# Shaping a minibinder against 6-pyruvoyl tetrahydrobiopterin synthase

6-Pyruvoyl tetrahydrobiopterin synthase is an enzyme in the pathway that makes the cofactor tetrahydrobiopterin. The site considered here is a short stretch of strand surface, bordered by polar loops and by helices bearing charged side chains.

Target sequence: MAGSSESSSAAERIGYITRVQSFSACHRLHSIHLSDEENKSVYGKCNNPNGHGHNYKVEVTVRGKIDRCTGMVMNLTDLKKAIEEVIMTPLDHRNLDKDVPYFSSVASTTENLAVYIWDHMVKALPPNLLYEIKIYETDKNVVIYRGE

Starting minibinder, 69 residues: GEEELKEELMKEIKEIVEKEKSVEIFTKIVKLLEFLFYANGRNHFLFDLWVQSINLLNDIFYDDYGNLQ

Predicted structure:
């Protein structure tokens, strides 16, 4: 029995697309919930009084059906626009602690930055598309957040 | 271009720091660059100089635990 009925899985094919965006920011790791001594012990050099900077790399991944008519999971121009509004405009070339109100009371760890970006990206994108925020603080220090 | 200018300015800053070996002087340089950044509409060139200078200050004068060397 050659040629059993073919699966109609083309409409159900799921794709993942990632857009990579770099931005630069500076910050100091300092928790309002810790004493000065605790802040120094916990964060070490990341608590240095003048702060420090990173060239962050963010990978924004969306997951969804590959549209049969367009061949797209979503329009990449729309993803680029969302990233510009959520990441570049408010975060690029900023002091996170001084220039981004969220980080005035939340320590600007890479984990919290990923949560911040997730929360704003999920609102800027069609529902049920955002899959993962991945942030390289350095080549060696990477955080993944999936909205959990 | 602008990248070569940044590299040359960072080289000059590093030479001053290595010659003077003073965290106090270098902190004043960092604070001046911060002021210039905000005073000039958050200019990206000045941001890069400011942040690279901060990172250099930390590398020269502070250890991994945040203690002054």
């Amino acid at each position: 029995m050659a040629g059993s009925s073919e699966s109609s899985s083309a409409a159900e094919r799921i794709g993942y697309i990632t857009r990579v965006q770099s931005f630069s920011a500076c910050h100091r790791l300092h928790s309002i919930h810790l004493s000065d001594e605790e802040n120094k012990s916990v964060y070490g050099k990341c608590n240095n009084p003048n702060g420090h900077g990173h060239n962050y790399k963010v990978e924004v991944t969306v997951r969804g059906k590959i549209d049969r008519c367009t061949g797209m999971v979503m329009n990449l121009t729309d993803l680029k626009k969302a990233i510009e509004e959520v990441i570049m405009t408010p975060l690029d070339h900023r002091n996170l602690d001084k220039d981004v109100p969220y980080f005035s009371s939340v320590a600007s760890t890479t984990e919290n930055l990923a949560v911040y970006i997730w929360d704003h990206m999920v609102k800027a994108l069609p529902p049920n598309l955002l899959y993962e925020i991945k942030i390289y603080e350095t080549d060696k220090n990477v955080v993944i957040y999936r909205g959990e | 271009g602008e990248e070569e200018l940044k590299e040359e300015l960072m080289k000059e800053i590093k030479e001053i720091v290595e010659k003077e070996k003073s965290v106090e002087i270098f902190t004043k340089i960092v604070k001046l660059l911060e002021f210039l950044f905000y005073a000039n509409g958050r200019n990206h060139f000045l941001f890069d100089l400011w942040v690279q200078s901060i990172n250099l200050l930390n590398d020269i004068f502070y250890d991994d635990y945040g203690n002054l060397q």

All structures and outcomes here were computed, so each verdict reflects a prediction and no measured affinity.

In the starting model, the binder's third helix lay across target Cys26, Gly51, Gly53 and His93. Its second helix reached target Lys98 and Asp99, and its tail loop met target Lys40 and Lys45. Each trial made one or two replacements in the working design, meaning the best binder up to that point, and only improvements were carried forward.

## The third helix and its flanks

Thr27→Lys with Gly66→Gln was expected to lower affinity sharply. Thr27, in the binder's second helix, had only grazed target Asn50, while Gly66 in the tail lay lightly against target Lys40, Gly44, Lys45 and Asn48. The variant could not be placed reliably on the target, so neither replacement could be singled out.

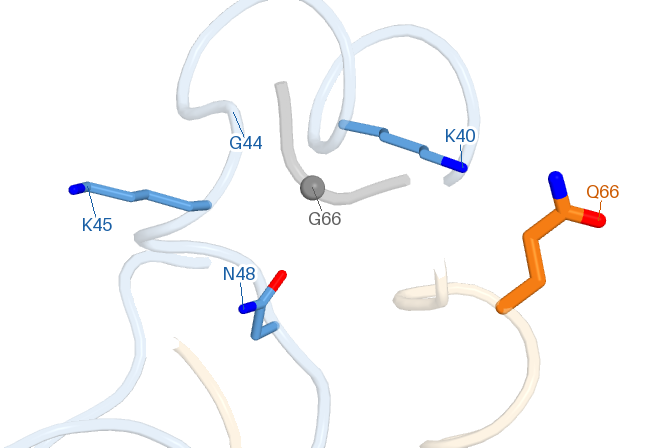
Gly66→Gln laid onto the earlier pose near target Lys40, Gly44, Lys45 and Asn48, with the old side chain gray, the new one orange and target residues blue. Here and below, any dashes link polar atoms that lie close in one sampled model; only those that persist from model to model count as bonds in the text.

In the Trp50→Arg variant, predicted binding was far weaker than in the working design. The tryptophan, on the third helix, had rested against target Cys26, and with arginine no dependable binding arrangement emerged. A flexible, charged side chain was probably a poor substitute for a broad ring over the largely nonpolar cysteine.

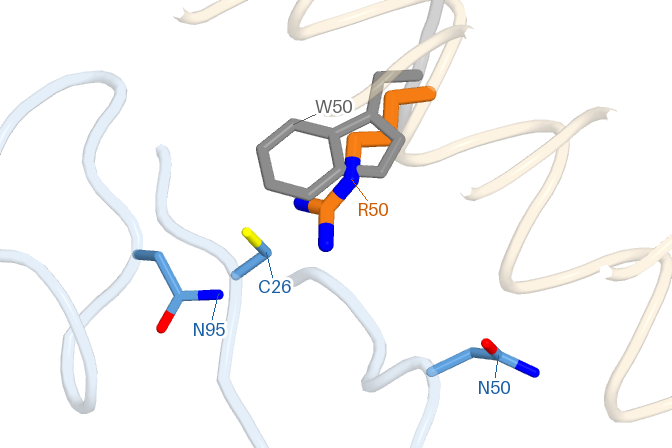
Trp50→Arg with target Cys26, Asn50 and Asn95.

In terms of modelled binding, Val51→Pro with Asn55→Gly was a large step backward. Binder Val51 had nestled against target Cys26 and Gly53, and binder Asn55 had hydrogen-bonded to that glycine's backbone. The variant's position was uncertain. Proline and glycine both tend to destabilize helices, so the damage may have extended to the third helix itself.

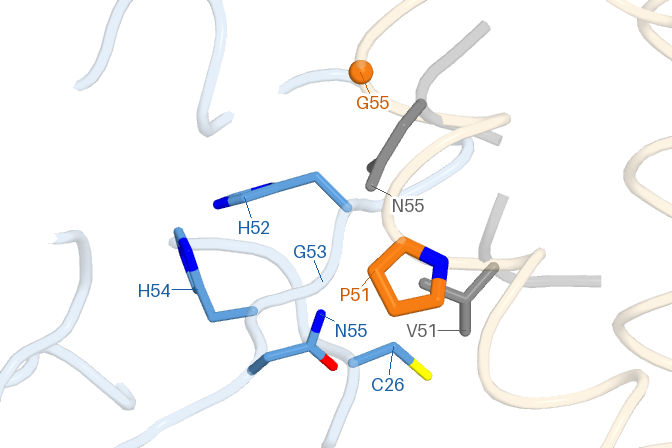
Val51→Pro and Asn55→Gly with target Cys26, His52 and Gly53.

For the binder carrying Ile54→His and Asn58→Thr, computed association was strongly disfavored. Further along the same helix, Ile54 had covered target Gly51, while Asn58 hydrogen-bonded to target Asn48 and the Gly51 backbone. No trustworthy complex resulted. Histidine's polarity or threonine's shorter reach could have been responsible.

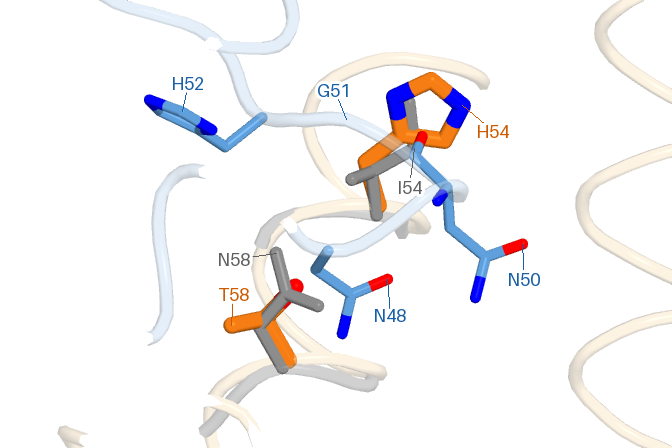
Ile54→His and Asn58→Thr with target Asn48, Asn50, Gly51 and His52.

## The charged edges and the aromatic center

Tyr38→Phe with Arg42→Met appeared highly detrimental to predicted binding. Tyr38, in the binder's second helix, had leaned on and hydrogen-bonded to target Asp99, and Arg42 in the next loop had formed a salt bridge with it. The replacements removed the hydroxyl and the positive charge together, which may explain why the variant found no convincing placement.

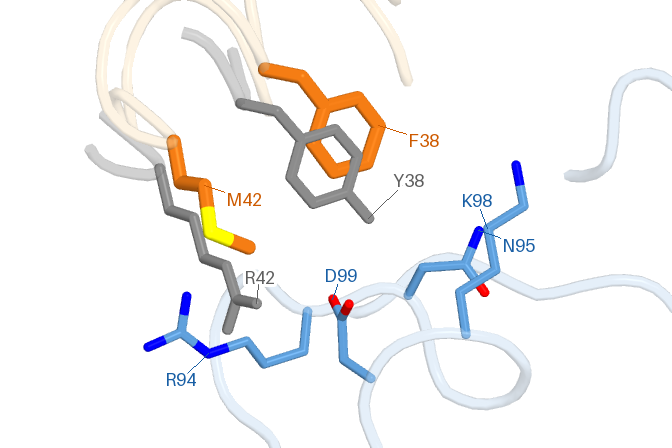
Tyr38→Phe and Arg42→Met with target Arg94, Asn95, Lys98 and Asp99.

Asp63→Ala in the tail was expected to reduce affinity greatly. The aspartate had only skimmed target Lys45, whereas the alanine's backbone hydrogen-bonded to it. Other contacts appeared too, but binder Asp64 lost its backbone hydrogen bond to that lysine, and binder Asn67 let go of target Lys40. The original residue may have mattered by keeping the tail in shape.

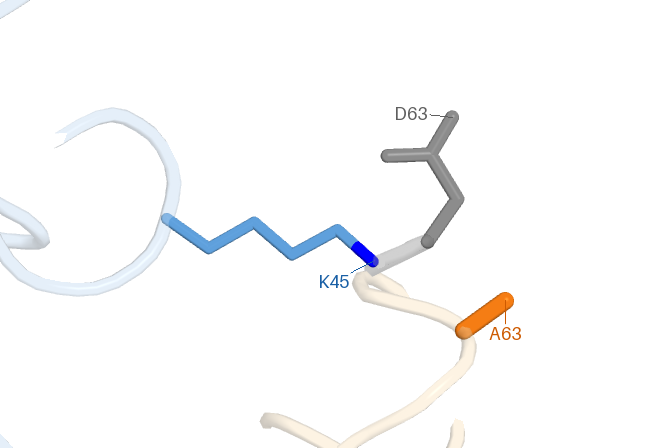
Asp63→Ala near target Lys45, with the old binder laid onto the new pose.

In the Tyr38→Gly variant, the modelled bond with the target was weaker. Glycine kept neither the packing nor the hydrogen bond with target Asp99, and binder Arg42 stopped leaning on target Arg94. New links from binder Lys31 to target Asn50 and binder Asp59 to target Lys45 did not compensate, suggesting that the tyrosine was useful in its own right.

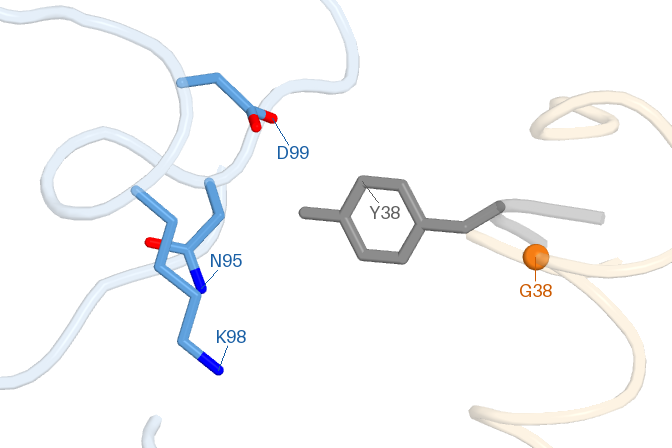
Tyr38→Gly with target Asn95, Lys98 and Asp99.

For predicted binding, Phe47→Tyr with Asp64→Tyr was a major setback. Phe47, on the binder's third helix, had sat among target Ser24, Ala25, Cys26, His93 and Arg94. Asp64 in the tail had held target Lys45 through a salt bridge and a backbone hydrogen bond. Without a reliable model of the new complex, the loss could not be assigned to either position.

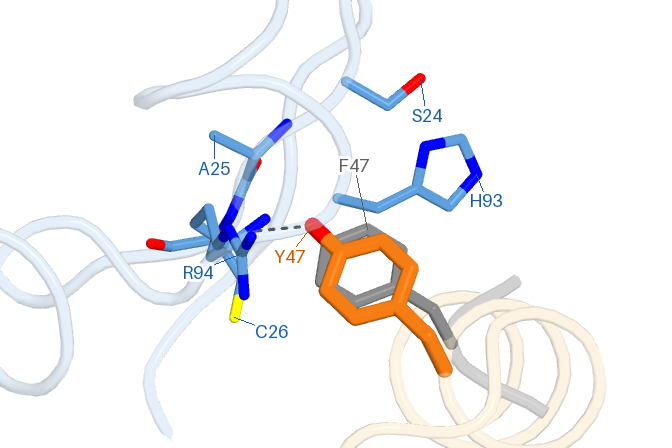
Phe47→Tyr with target Ser24, Ala25, Cys26, His93 and Arg94.

With Phe47→Leu and Asp64→Gly, association was predicted to be heavily disfavored relative to the working design. This variant also lacked a well-defined placement. Leucine may have filled the ring's broad seat poorly, or glycine may have loosened the tail beside target Lys45, but the trial did not separate these possibilities.

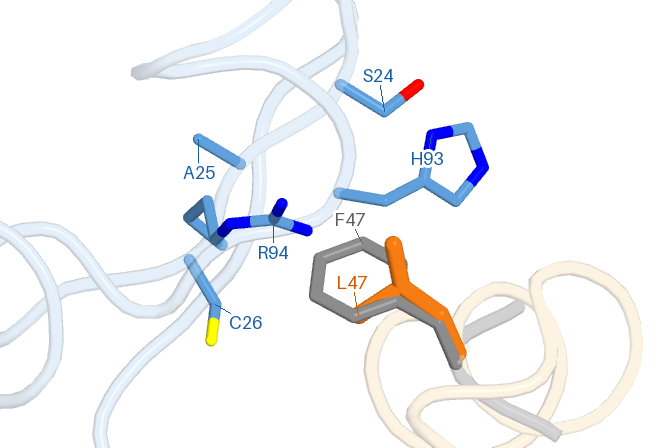
Phe47→Leu laid onto the earlier pose near target Ser24, Ala25, Cys26, His93 and Arg94.

Gly66→Asp appeared very harmful to computed binding. Where glycine had made only glancing contacts, aspartate formed a salt bridge with target Lys140. However, binder Asn58 lost its hydrogen bond to target Gly51, and binder Asp64 lost its backbone link to target Lys45. The tail's original fit probably relied on glycine's small size or flexibility.

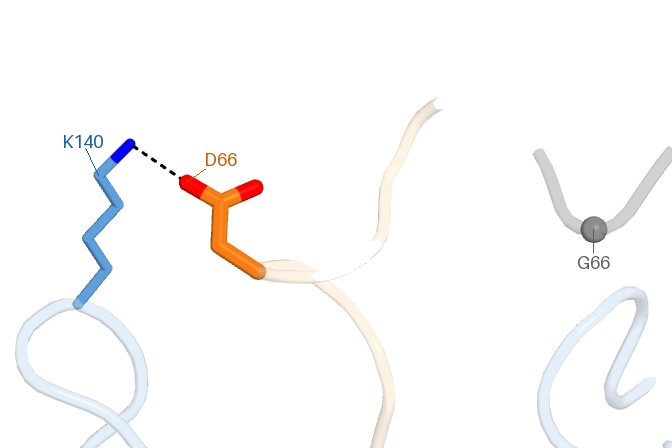
Gly66→Asp near target Lys140, with the old binder laid onto the new pose.

## Around the target's His93 loop

Phe37→Tyr in the second helix was expected to raise affinity. Phenylalanine had merely brushed target His93, whereas tyrosine hydrogen-bonded to its backbone, and binder Val30 also settled against target Asn50. The added hydroxyl plausibly let a ring that was already nearby reach a polar partner. This variant became the working design.

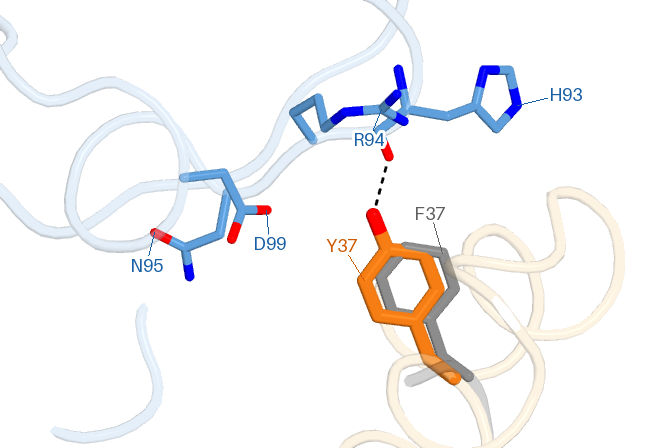
Phe37→Tyr with target His93, Arg94, Asn95 and Asp99.

In the His44→Ser variant, predicted binding was about as strong as in the new working design. At this position early in the third helix, both histidine and serine rested against target His93, so the contact did not seem to need a ring. With no gain, histidine stayed.

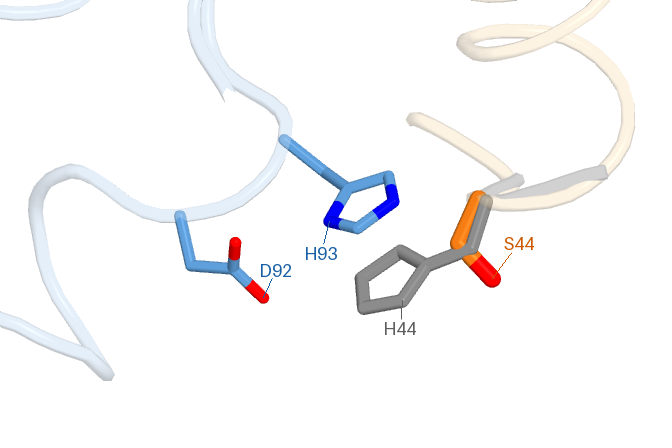
His44→Ser with target Asp92 and His93.

In terms of modelled binding, Leu46→Phe was neither a gain nor a loss. Although this position belonged to the third helix, neither side chain made lasting contact with the target, which likely explains why the extra bulk mattered little. Leucine was retained.

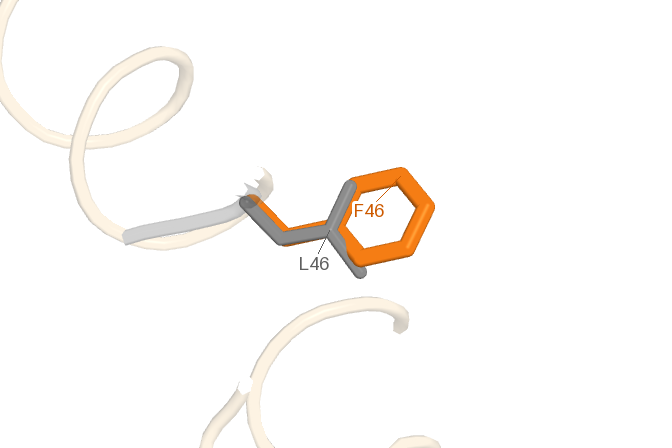
Leu46→Phe, with no target residue close enough to be drawn.

For the binder carrying Arg42→Glu and Asp64→His, computed association was disfavored. Arginine had paired with target Asp99 while sitting near the like-charged target Arg94. Glutamate reversed this, pairing with the arginine and facing the aspartate's negative charge. In the tail, histidine kept the backbone hydrogen bond to target Lys45 but lost the salt bridge, and binder Val30 left target Asn50. Either replacement could have contributed.

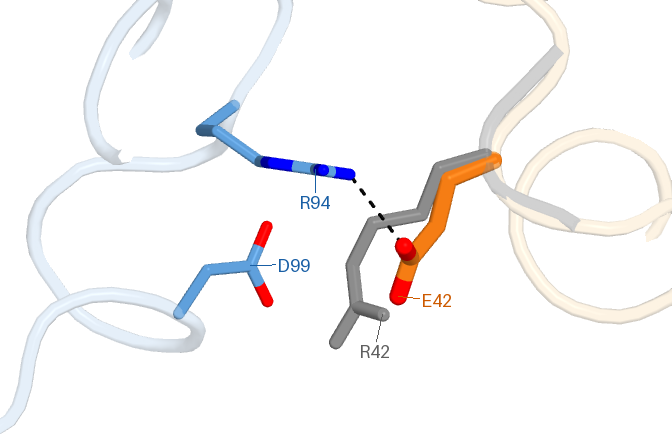
Arg42→Glu with target Arg94 and Asp99.

Arg42→Ala with Phe47→Trp appeared detrimental to predicted binding. Alanine gave up the salt bridge to target Asp99, while tryptophan touched the same residues as phenylalanine. Despite some gains elsewhere, the third helix lost hydrogen bonds to target His93 and Gly53, and binder Val51 came away from target Cys26. The larger ring may have nudged the helix, though its effect was not isolated.

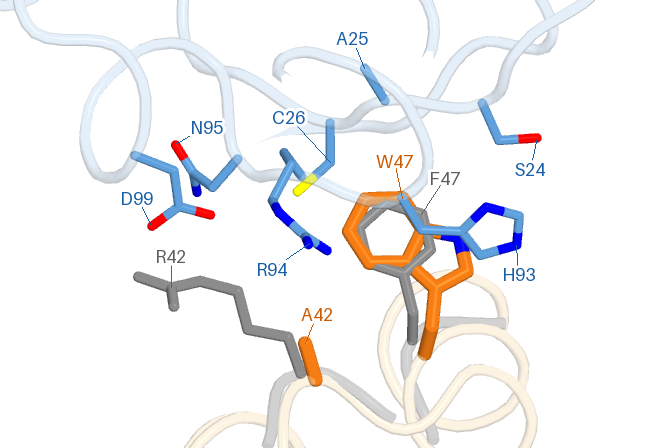
Arg42→Ala and Phe47→Trp with target Cys26, His93, Arg94, Asp99 and neighbors.

## The tail and the strand-facing surface

Asp64→Lys was expected to leave affinity essentially intact, and it was not carried forward. The new lysine scarcely met target Lys45, losing both the salt bridge and the backbone hydrogen bond, while binder Tyr62 gained contact with target Pro49. A negative charge at this tail position therefore seemed dispensable.

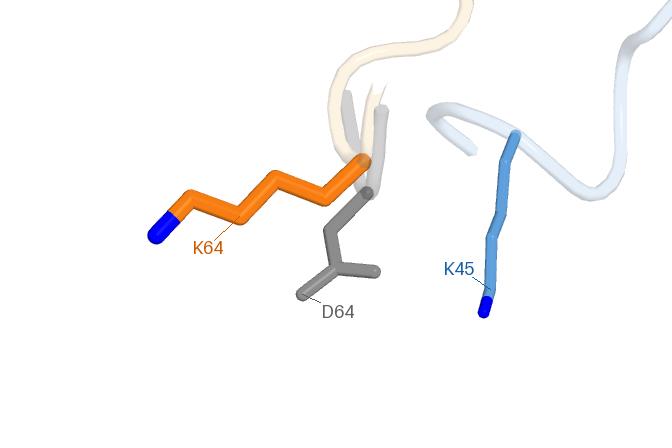
Asp64→Lys with target Lys45.

In the Tyr65→Phe variant, the modelled bond with the target was roughly as strong as before. Either ring, at this spot in the tail, only skirted target Lys40, Gly44 and Lys45. The hydroxyl apparently added little, and the working design was unchanged.

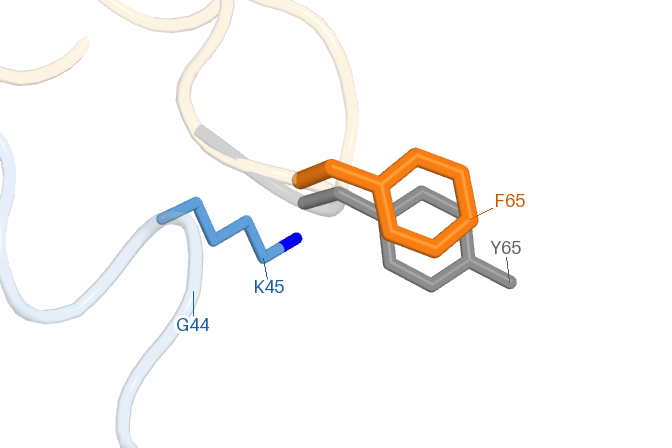
Tyr65→Phe with target Gly44 and Lys45.

For predicted binding, Phe47→Tyr with Asp48→Asn came out about even and was not adopted. Tyrosine preserved the ring's packing and hydrogen-bonded to the backbone of target Ala25 and Cys26. Asparagine, however, lost the aspartate's hydrogen bond to target His93. Binder Asn55 also lost its bond to target Gly53, as did binder Asp64 its links to target Lys45. Gains and losses may have cancelled. Tyrosine could evidently be accommodated in this setting, despite its poor showing alongside Asp64→Tyr in the starting design.

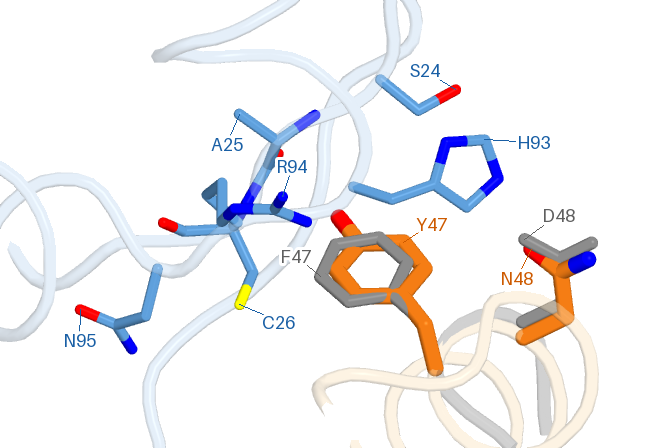
Phe47→Tyr and Asp48→Asn with target Ala25, Cys26, His93 and neighbors.

For the binder carrying Ile54→Met and Asp64→Glu, computed association was favored over the working design. Isoleucine had lain against target Gly51 alone, whereas the longer, more flexible methionine also reached target Cys26 and His52. Glutamate kept the backbone hydrogen bond to target Lys45, whose salt bridge passed to binder Asp59, and binder Leu57 took over from Val30 against target Asn50. Broader packing was a plausible cause, although neither replacement was tested alone. Both were carried forward.

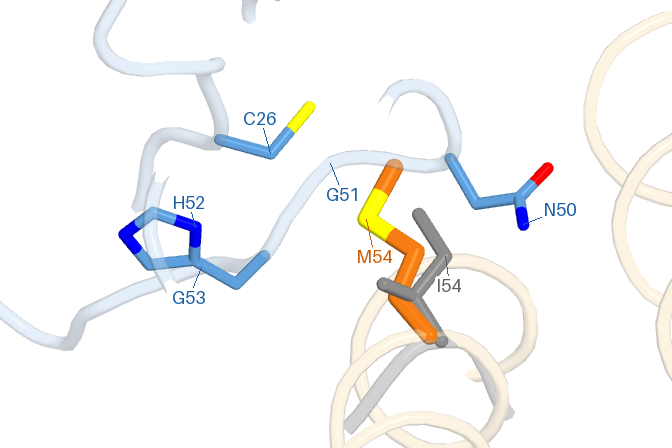
Ile54→Met with target Cys26, Asn50, Gly51, His52 and Gly53.

## The whole interface

The best design of the series combined Phe37→Tyr, Ile54→Met and Asp64→Glu. Its predicted binding was far better than that of the starting design, and its interface was modelled with confidence.

Final sequence: GEEELKEELMKEIKEIVEKEKSVEIFTKIVKLLEFLYYANGRNHFLFDLWVQSMNLLNDIFYDEYGNLQ

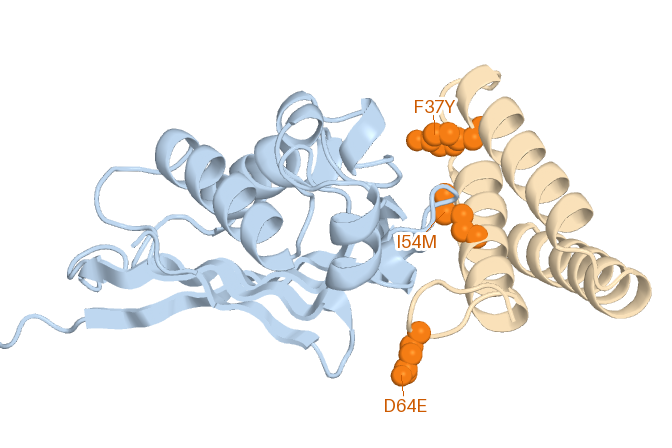
The final complex, with the target pale blue, the binder pale orange and side chains that differ from the start shown as orange spheres.

The predictions favored a binder whose third helix presented a largely nonpolar face to target Cys26 and its surroundings. That meant an aromatic ring at position 47 (phenylalanine, or tyrosine in one setting), tryptophan at 50, valine at 51 and methionine at 54, the last tested only alongside Glu64. Around this face, binder Asp48, Asn55 and Asn58 supplied hydrogen bonds, though the evidence for each came from paired replacements.

Beside the helix, the models favored tyrosines at binder positions 37 and 38, reaching the backbone of target His93 and the acidic target Asp99, respectively. Binder Arg42 paired with the same aspartate, and every variant lacking it fared worse, always with a second replacement present. Binder positions 44, 46 and 65 tolerated the changes tried, and position 64 did not need a negative charge.

The predictions argued against arginine at binder position 50, glycine at 38, and helix-breaking residues along the contact face. They also favored keeping Asp63 and Gly66 in the tail, where the original residues made little contact with the target yet each replacement tried carried a large cost in expected binding.